The binder covers a surface of the target, an EthD domain-containing protein, that runs from a proline- and glutamate-rich loop across a strand to a pocket lined with aromatic and aliphatic side chains. It is a 64-residue minibinder with two helices and a long tail.

Target sequence: MANPNIKGPGMLYVTSRIAQKDIMTEEVFMKWYDEDHIAEIIETDGISDAYRYIDEDKNASKPYLAFYPMPDIAFTQGPEFKKIRVKSDLLPGSGLCFDLADFDVRYYGLTEKEGNRKGPAAGLVTAGIEPAAGTTDDAVEKWYKTEHLENISKLPGYQRSTFYKLLYARTNAQSRALKGLPTTEEPAPEPPTLQAIHEFDRVVKIEELKEMKETKKAREILGNAEQTEFCVFRLIKAHGEKKFFD

Starting binder sequence: MESLEEIRKRVYRIYVELSAEILKGNAGSPRAKALRAALSEAFETYDLAFFGYYQGADDPRLVV

Backbone model:
């Protein structure tokens, strides 16, 4: 039975790494993602565009990003979403993506959108924050929307910001468990509740972000946060209508 | 009755405690074992709260 409270604009936000590098190359992984999996997804009634990015940090544990904006996240609760395949003849070995790559999947609800896109962004700056136990979501969001957004929006090439709250997340191990498959005993990572995506017409250098994270207010909010996650991404490929909430 | 946000925060707290035990070198301890069981039960609750009840053996949403 679908959850009636899961509705409104949102996205599926997926990070991954290739886990079986001896049998799956990056070329094969990207071909499957682009030509089979995403191709199937964007043919649905609920998802009309998709984006693949790569983390600029060479030490990123899960450097591949794929995300799927949706006018209504309720689509993820319906039968058409659940029919999307996770096995493919394009994949080696078992053909099951969960055997070959480690996927961390997040469902986000869109909370705010500011600024104007001009096509798919060449680069993203993302910020994830889990507020301190004594700090409200509102306090962190106020800092985002005042000081931090002002500083981000002054960087050359800035286009637009979108803001989200986490609805649900699962690791690759949890996805395997849902399939009735053997799972790892590693703890399930929990991503931050608050997420922001900042779109640019270029790839931002991480050094450009340093001073804005070191202001007095930033140190207070970020220094007390239970978790922070700051990433810079470069566009690999955009798919479909490419509206991204436009 | 526990909201989706309350369930998520509870899952988060268990994960943090389990991770702390692992970093101390206690991954195989009785406490770590209890925390893994609690995490599994909390995540099952989270799954049901987000997806609702599902029909059949393999009806969860697994899109990547």
């Amino acid at each position: 039975m679908a959850n009636p409270n899961i509705k409104g604009p949102g996205m599926l936000y997926v990070t991954s790494r290739i886990a079986q590098k001896d049998i799956m190359t990056e070329e094969v992984f990207m071909k499957w993602y682009d030509e089979d999996h995403i191709a199937e997804i964007i043919e649905t009634d609920g998802i009309s565009d998709a984006y693949r990015y790569i983390d600029e940090d060479k030490n990123a544990s899960k450097p591949y990003l794929a995300f799927y904006p949706m006018p209504d996240i309720a689509f993820t609760q319906g039968p058409e979403f659940k029919k999307i395949r996770v096995k493919s003849d394009l994949l080696p070995g078992s053909g099951l993506c969960f055997d070959l790559a480690d996927f961390d999947v997040r469902y986000y609800g869109l909370t705010e959108k500011e600024g104007n896109r001009k096509g798919p962004a060449a680069g993203l700056v993302t910020a994830g924050i889990e507020p301190a136990a004594g700090t409200t979501d509102d306090a962190v969001e106020k800092w985002y929307k005042t000081e931090h957004l002002e500083n981000i929006s002054k960087l050359p090439g800035y286009q637009r910001s979108t803001f989200y709250k986490l609805l649900y997340a699962r690791t690759n191990a949890q996805s395997r468990a849902l399939k009735g498959l053997p799972t790892t005993e590693e703890p399930a990572p929990e991503p931050p509740t608050l997420q922001a995506i900042h779109e640019f017409d270029r790839v931002v250098k991480i050094e450009e972000l340093k001073e804005m994270k070191e202001t007095k207010k930033a140190r207070e909010i970020l220094g007390n946060a239970e978790q922070t996650e700051f990433c810079v991404f470069r566009l690999i490929k955009a798919h479909g209508e490419k509206k991204f909430f436009d | 009755m526990e909201s989706l946000e309350e369930i998520r925060k509870r899952v988060y707290r268990i994960y943090v405690e389990l991770s702390a035990e692992i970093l101390k070198g206690n991954a195989g301890s009785p406490r770590a074992k209890a925390l893994r069981a609690a995490l599994s039960e909390a995540f099952e609750t989270y799954d049901l709260a987000f997806f609702g009840y599902y029909q059949g053996a393999d009806d969860p949403r697994l899109v990547v």

All the structures and outcomes described here are computed, and none was measured in an experiment. Each round edits the working design, meaning the best one so far.

Does F50Y improve, impair or maintain binding? It is predicted to impair it severely. In the binder's second helix, Phe50 nestles against the target's Ile6, Tyr107 and Tyr168. With tyrosine there, no reliable complex is predicted. The only addition is a hydroxyl, which suggests that this greasy site lacks either room or a hydrogen-bond partner for it.

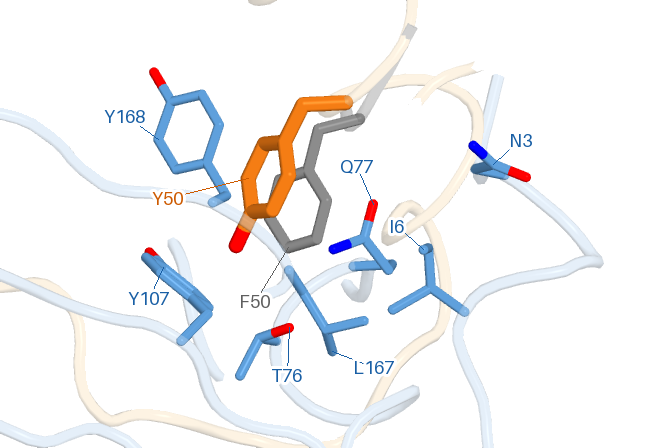
F50Y laid onto the earlier pose, with the old side chain gray, the new one orange, and target residues including Ile6, Tyr107 and Tyr168 blue. The close-ups each come from a single predicted structure, whose polar contacts are dashed; some don't hold up in repeat predictions, and the text doesn't count them.

Does S19P raise binding? It doesn't; it sharply lowers predicted binding. Ser19, in the binder's first helix, has no lasting contact with the target, yet the variant cannot be placed with confidence. Proline lacks the backbone hydrogen that helical bonding requires, so it probably distorts a helix that carries other contacts.

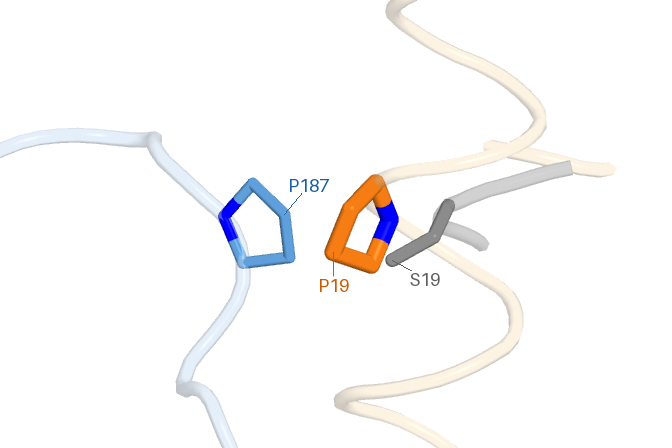
S19P laid onto the earlier pose, with the target's Pro187.

How is the thermodynamic favourability of binding affected by F43N? It is predicted to go up greatly. Phe43, in the binder's second helix, rests against the target's Gln174, which the smaller, polar asparagine only grazes. Elsewhere, the binder's Leu4 and Tyr46 gain packing against the target's Leu167. Removing the ring may let the helices settle better against that strand in this pose. The working design now carries Asn43.

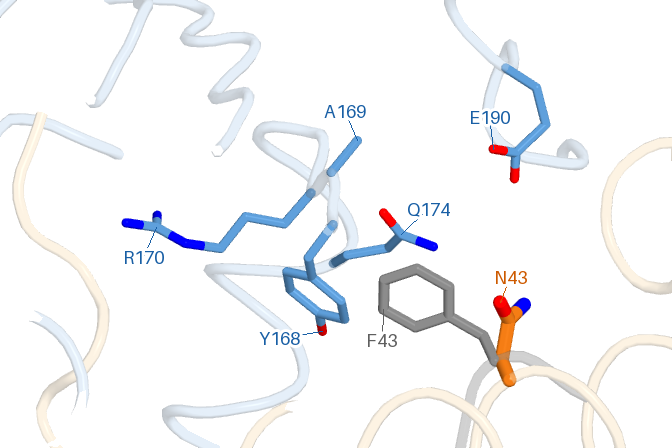
F43N beside the target's Tyr168, Arg170 and Gln174.

Does the F50K variant show enhanced affinity over the working design? No, its predicted affinity is greatly diminished. The binder's Phe50 now touches the target's Leu167 as well as Ile6, Tyr107 and Tyr168, whereas the lysine variant finds no dependable arrangement. Burying a charge among these neighbours would cost lysine its surrounding water, probably with little in return.

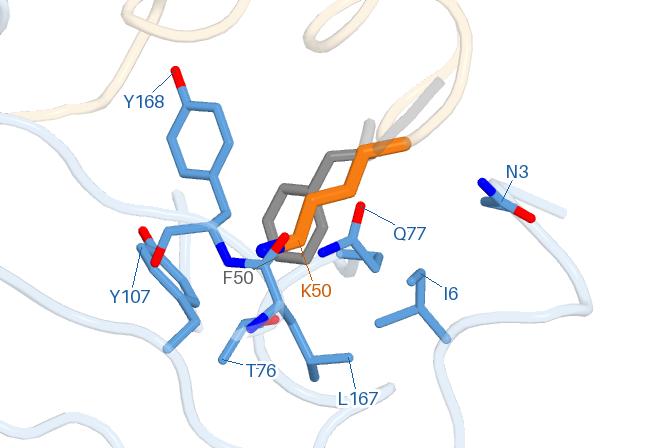
F50K laid onto the earlier pose, among the target's Ile6, Tyr107, Leu167 and Tyr168.

Is F50Y an upgrade for binding now that the binder has Asn43? No, it is a large predicted downgrade. Phenylalanine's fit against the same cluster again gives way to an uncertain placement. The same result in both backgrounds points to a local intolerance of the hydroxyl.

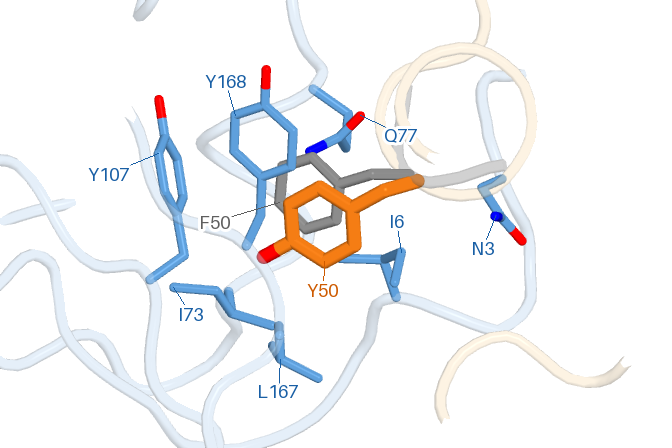
F50Y laid onto the earlier pose, near the target's Ile6, Ile73, Tyr107 and Tyr168.

Is P60Q likely to be harmful to binding? Yes, it is predicted to be very harmful. Pro60, in the binder's tail, only brushes the target's Lys82. Glutamine lies against that lysine more fully, while the binder's Tyr12 loses its packing with the target's Glu226. These changes hardly explain so large a drop, though a flexible polar residue may give up proline's rigidity without adding much hydrophobic contact.

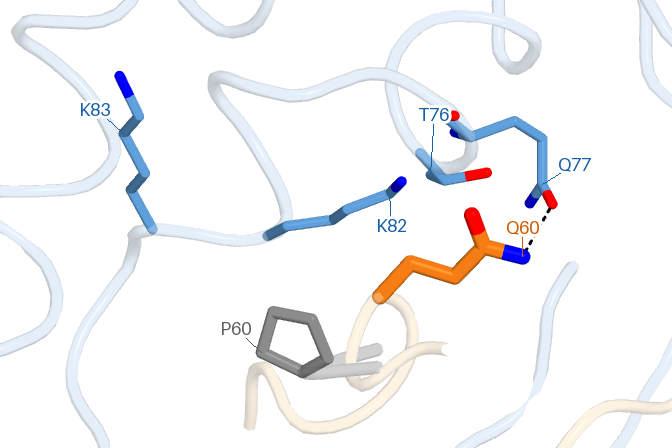
P60Q with the target's Gln77, Lys82 and Lys83.

Do V11R and F50S together improve, impair or maintain binding? They are expected to impair it heavily. In the binder's first helix, Val11 scarcely reaches the target's Glu190, whereas arginine lies against it and forms a salt bridge. The binder's Ser50 has a backbone hydrogen bond to the target's Asn3 but none of the ring's packing.

Other contacts rearrange. The binder's Leu4 moves from the target's Leu167 to Asn5, and the binder's Arg8 shifts its packing from the target's Leu166 to Thr193. The binder's Phe51 picks up the target's Ile6, while the binder's Glu5 loses a salt bridge to the target's Lys165. The missing ring is a plausible cause of the decline, but neither edit is tested alone.

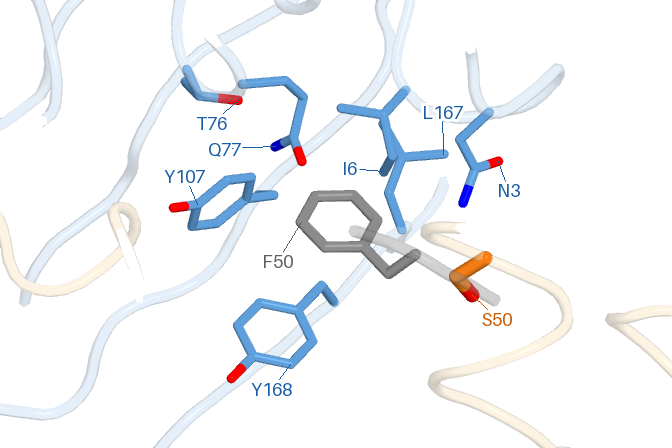
F50S among the target's Asn3, Ile6, Tyr107 and Tyr168.

Does L4Y raise binding? It doesn't; modelled binding falls steeply. Leu4, early in the binder's first helix, leans on the target's Leu167, and tyrosine does the same, so the contacts leave the result unexplained. The larger, stiffer side chain may simply fit less comfortably.

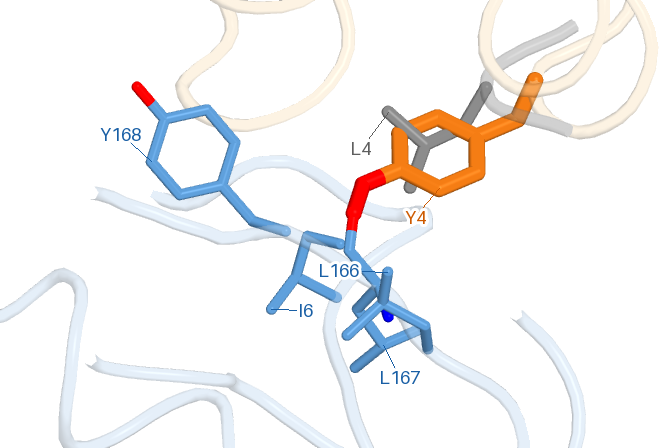
L4Y beside the target's Leu166, Leu167 and Tyr168.

How does R8Y affect the favourability of binding? It goes far down in the prediction. From the binder's first helix, Arg8 forms salt bridges with the target's Glu130 and Glu190, lies against Leu166, and donates hydrogen bonds to Thr193 and the backbone of Pro191. The tyrosine variant has no trustworthy position on the target. A neutral ring presumably cannot replace a charged group that serves so many polar partners.

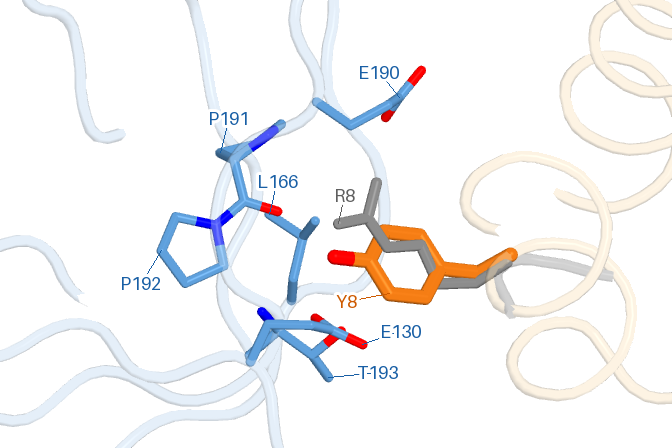
R8Y laid onto the earlier pose, with the target's Glu130, Glu190, Pro191 and Thr193.

Does the variant with L39F and A57L show enhanced affinity? No, its computed affinity is much diminished. The binder's Leu39, in the second helix, just skims the target's Pro187, and the binder's Ala57, in the tail, just skims the target's Leu178. Enlarging both leaves the complex poorly defined. Light contact need not mean spare room, and either edit could be crowding the interface or the binder's own fold.

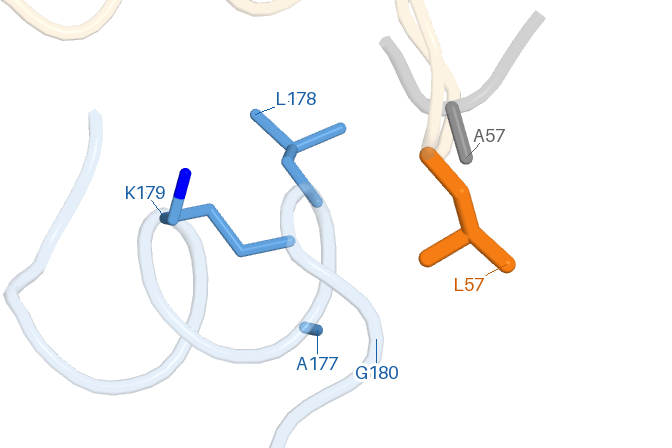
A57L near the target's Ala177, Leu178 and Lys179.

Is Y15F an upgrade over the working design? No, it is a predicted downgrade, clear though not drastic. In the binder's first helix, either ring lies along the target's loop from Pro187 to Glu190. The visible loss is elsewhere, in the hydrogen bond from the binder's Arg8 to the target's Thr193. The hydroxyl may therefore help position this region indirectly.

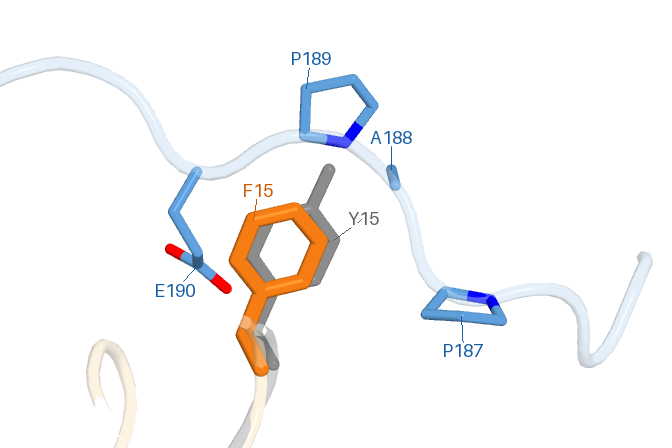
Y15F along the target's Pro187, Ala188, Pro189 and Glu190.

Is R13I likely to harm binding? Yes, the expected harm is large. Arg13, in the binder's first helix, rests on the target's Glu226 and forms a salt bridge with it. With isoleucine, no convincing complex emerges. This shorter, uncharged residue cannot pair with a carboxylate, which may account for the loss.

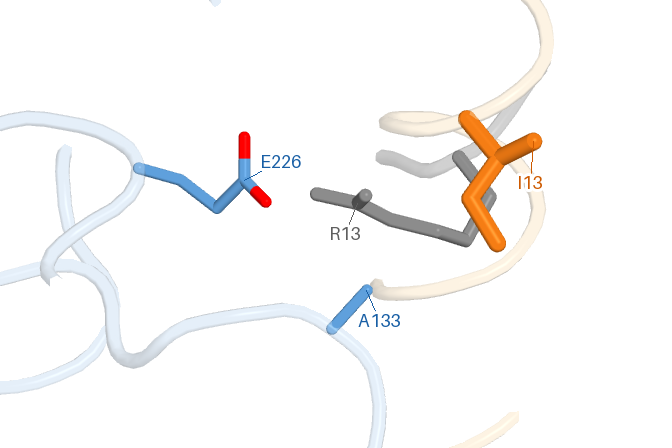
R13I with the target's Ala133 and Glu226.

Does F50M improve, impair or maintain binding? It plainly impairs predicted binding. The binder's Met50 still reaches the target's Ile6 and Leu167, but no longer Tyr107 or Tyr168. The binder's Leu4, Glu5 and Asp47 also lose, respectively, packing with the target's Leu167, a salt bridge to Lys165 and packing with Tyr168. Methionine costs less than the polar replacements, probably because it stays hydrophobic, but it lacks a flat ring to set against the tyrosines.

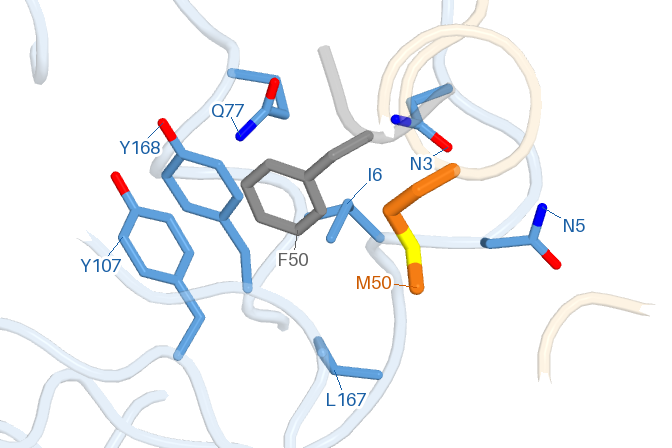
F50M among the target's Ile6, Tyr107, Leu167 and Tyr168.

Does F50T raise binding? It doesn't; it is predicted to lower it greatly. Where the binder's Phe50 spans the target's Ile6, Tyr107, Leu167 and Tyr168, the threonine variant has no settled placement. Threonine is likely too short and too polar to fill this site.

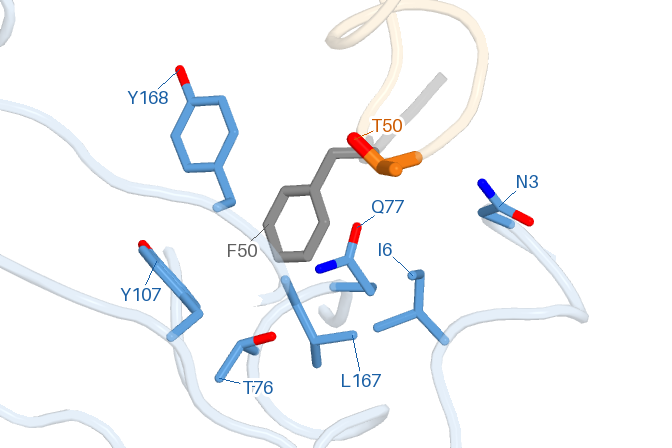
F50T laid onto the earlier pose, facing the target's Ile6, Tyr107 and Tyr168.

What does Y46I do to the favourability of binding? It is computed to go down sharply. Tyr46, in the binder's second helix, lies against the target's Leu167 and Tyr168 and hydrogen-bonds to the Leu167 backbone. The isoleucine variant cannot be reliably positioned. It offers neither the ring's reach nor its hydroxyl, suggesting that hydrophobicity alone is not enough here.

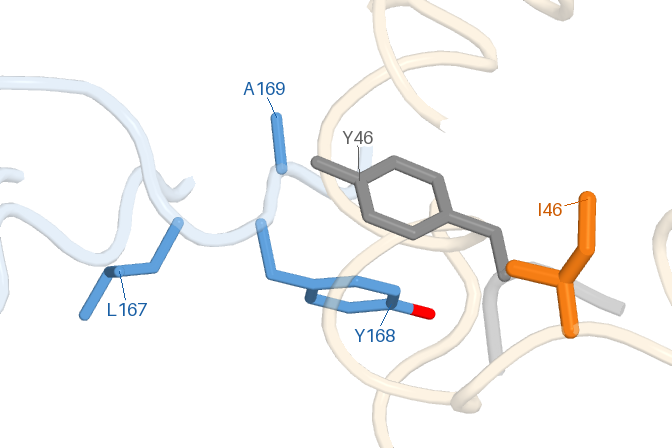
Y46I laid onto the earlier pose, beside the target's Leu167, Tyr168 and Ala169.

Does the variant with N43F and P60F show enhanced affinity over the working design? Yes, its predicted affinity is greatly enhanced, and both edits are kept. The binder's Asn43 only grazes the target's Gln174, but the restored phenylalanine sits against Arg170, Gln174 and Leu178. In the binder's tail, position 60 trades a faint touch on the target's Lys82 for hydrophobic packing against Leu96.

The whole pose shifts. The binder's Lys9 loses a salt bridge to the target's Asp137 and gains one to Glu190, and the binder's Tyr12 hydrogen-bonds to the target's Ala188 backbone. There are apparent costs too: the binder's Arg8 loses its salt bridge to the target's Glu130, and the binder's Glu5 leaves the target's Lys165 and approaches the like-charged Glu130.

Because N43F undoes the earlier edit, this variant differs from the start only by P60F. It is also predicted to be far better than the start, so that gain belongs to Phe60. Whether Phe43 beats Asn43 alongside Phe60 is untested, though the shifted pose seems to give the ring a better seat.

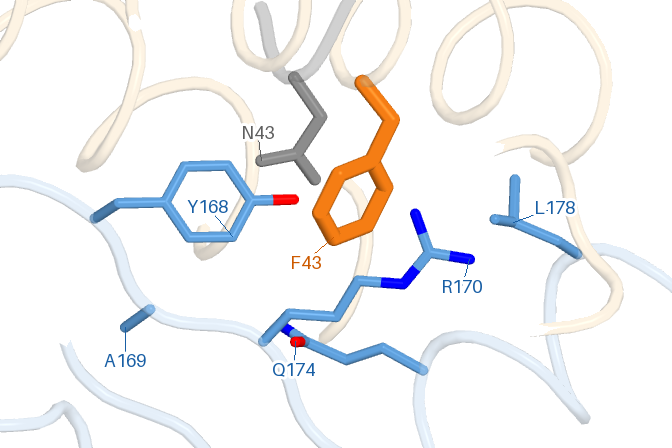
N43F with the target's Arg170, Gln174 and Leu178.

This variant is the best design overall: MESLEEIRKRVYRIYVELSAEILKGNAGSPRAKALRAALSEAFETYDLAFFGYYQGADDFRLVV

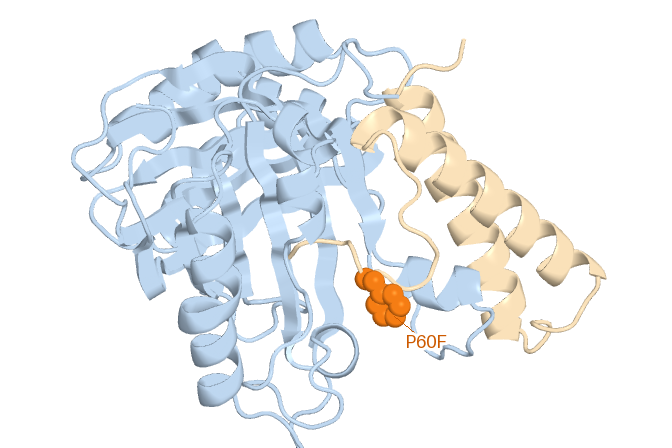
The whole final complex, with the target pale blue, the binder pale orange, and the side chain changed by P60F as orange spheres.

The predictions favour a binder that sets aromatic rings against the target's strand around Leu167 and Tyr168. Binder position 50 prefers phenylalanine to every replacement tried, and position 46 prefers tyrosine, which both packs and hydrogen-bonds, to isoleucine. Leucine does better than tyrosine at binder position 4, while the best choice at 43 appears to depend on the pose.

Toward the target's acidic residues, the predictions favour positive charge on the binder's first helix, with arginine at 8 and 13 and a salt-bridging Lys9 that was never varied. They also favour keeping the binder's Tyr15 beside the target's Pro187. In the tail, they favour phenylalanine at 60, against the target's Leu96. The binder's Leu62, Val63 and Val64 occupy the hydrophobic pocket around the target's Phe81, Phe98 and Phe103 in both the starting and final models, although no round tests them.

The changes to avoid, on these predictions, are polar, charged or small side chains at binder position 50, neutral replacements for Arg8 or Arg13, proline within the first helix, glutamine at 60, and added bulk at 39 and 57 together.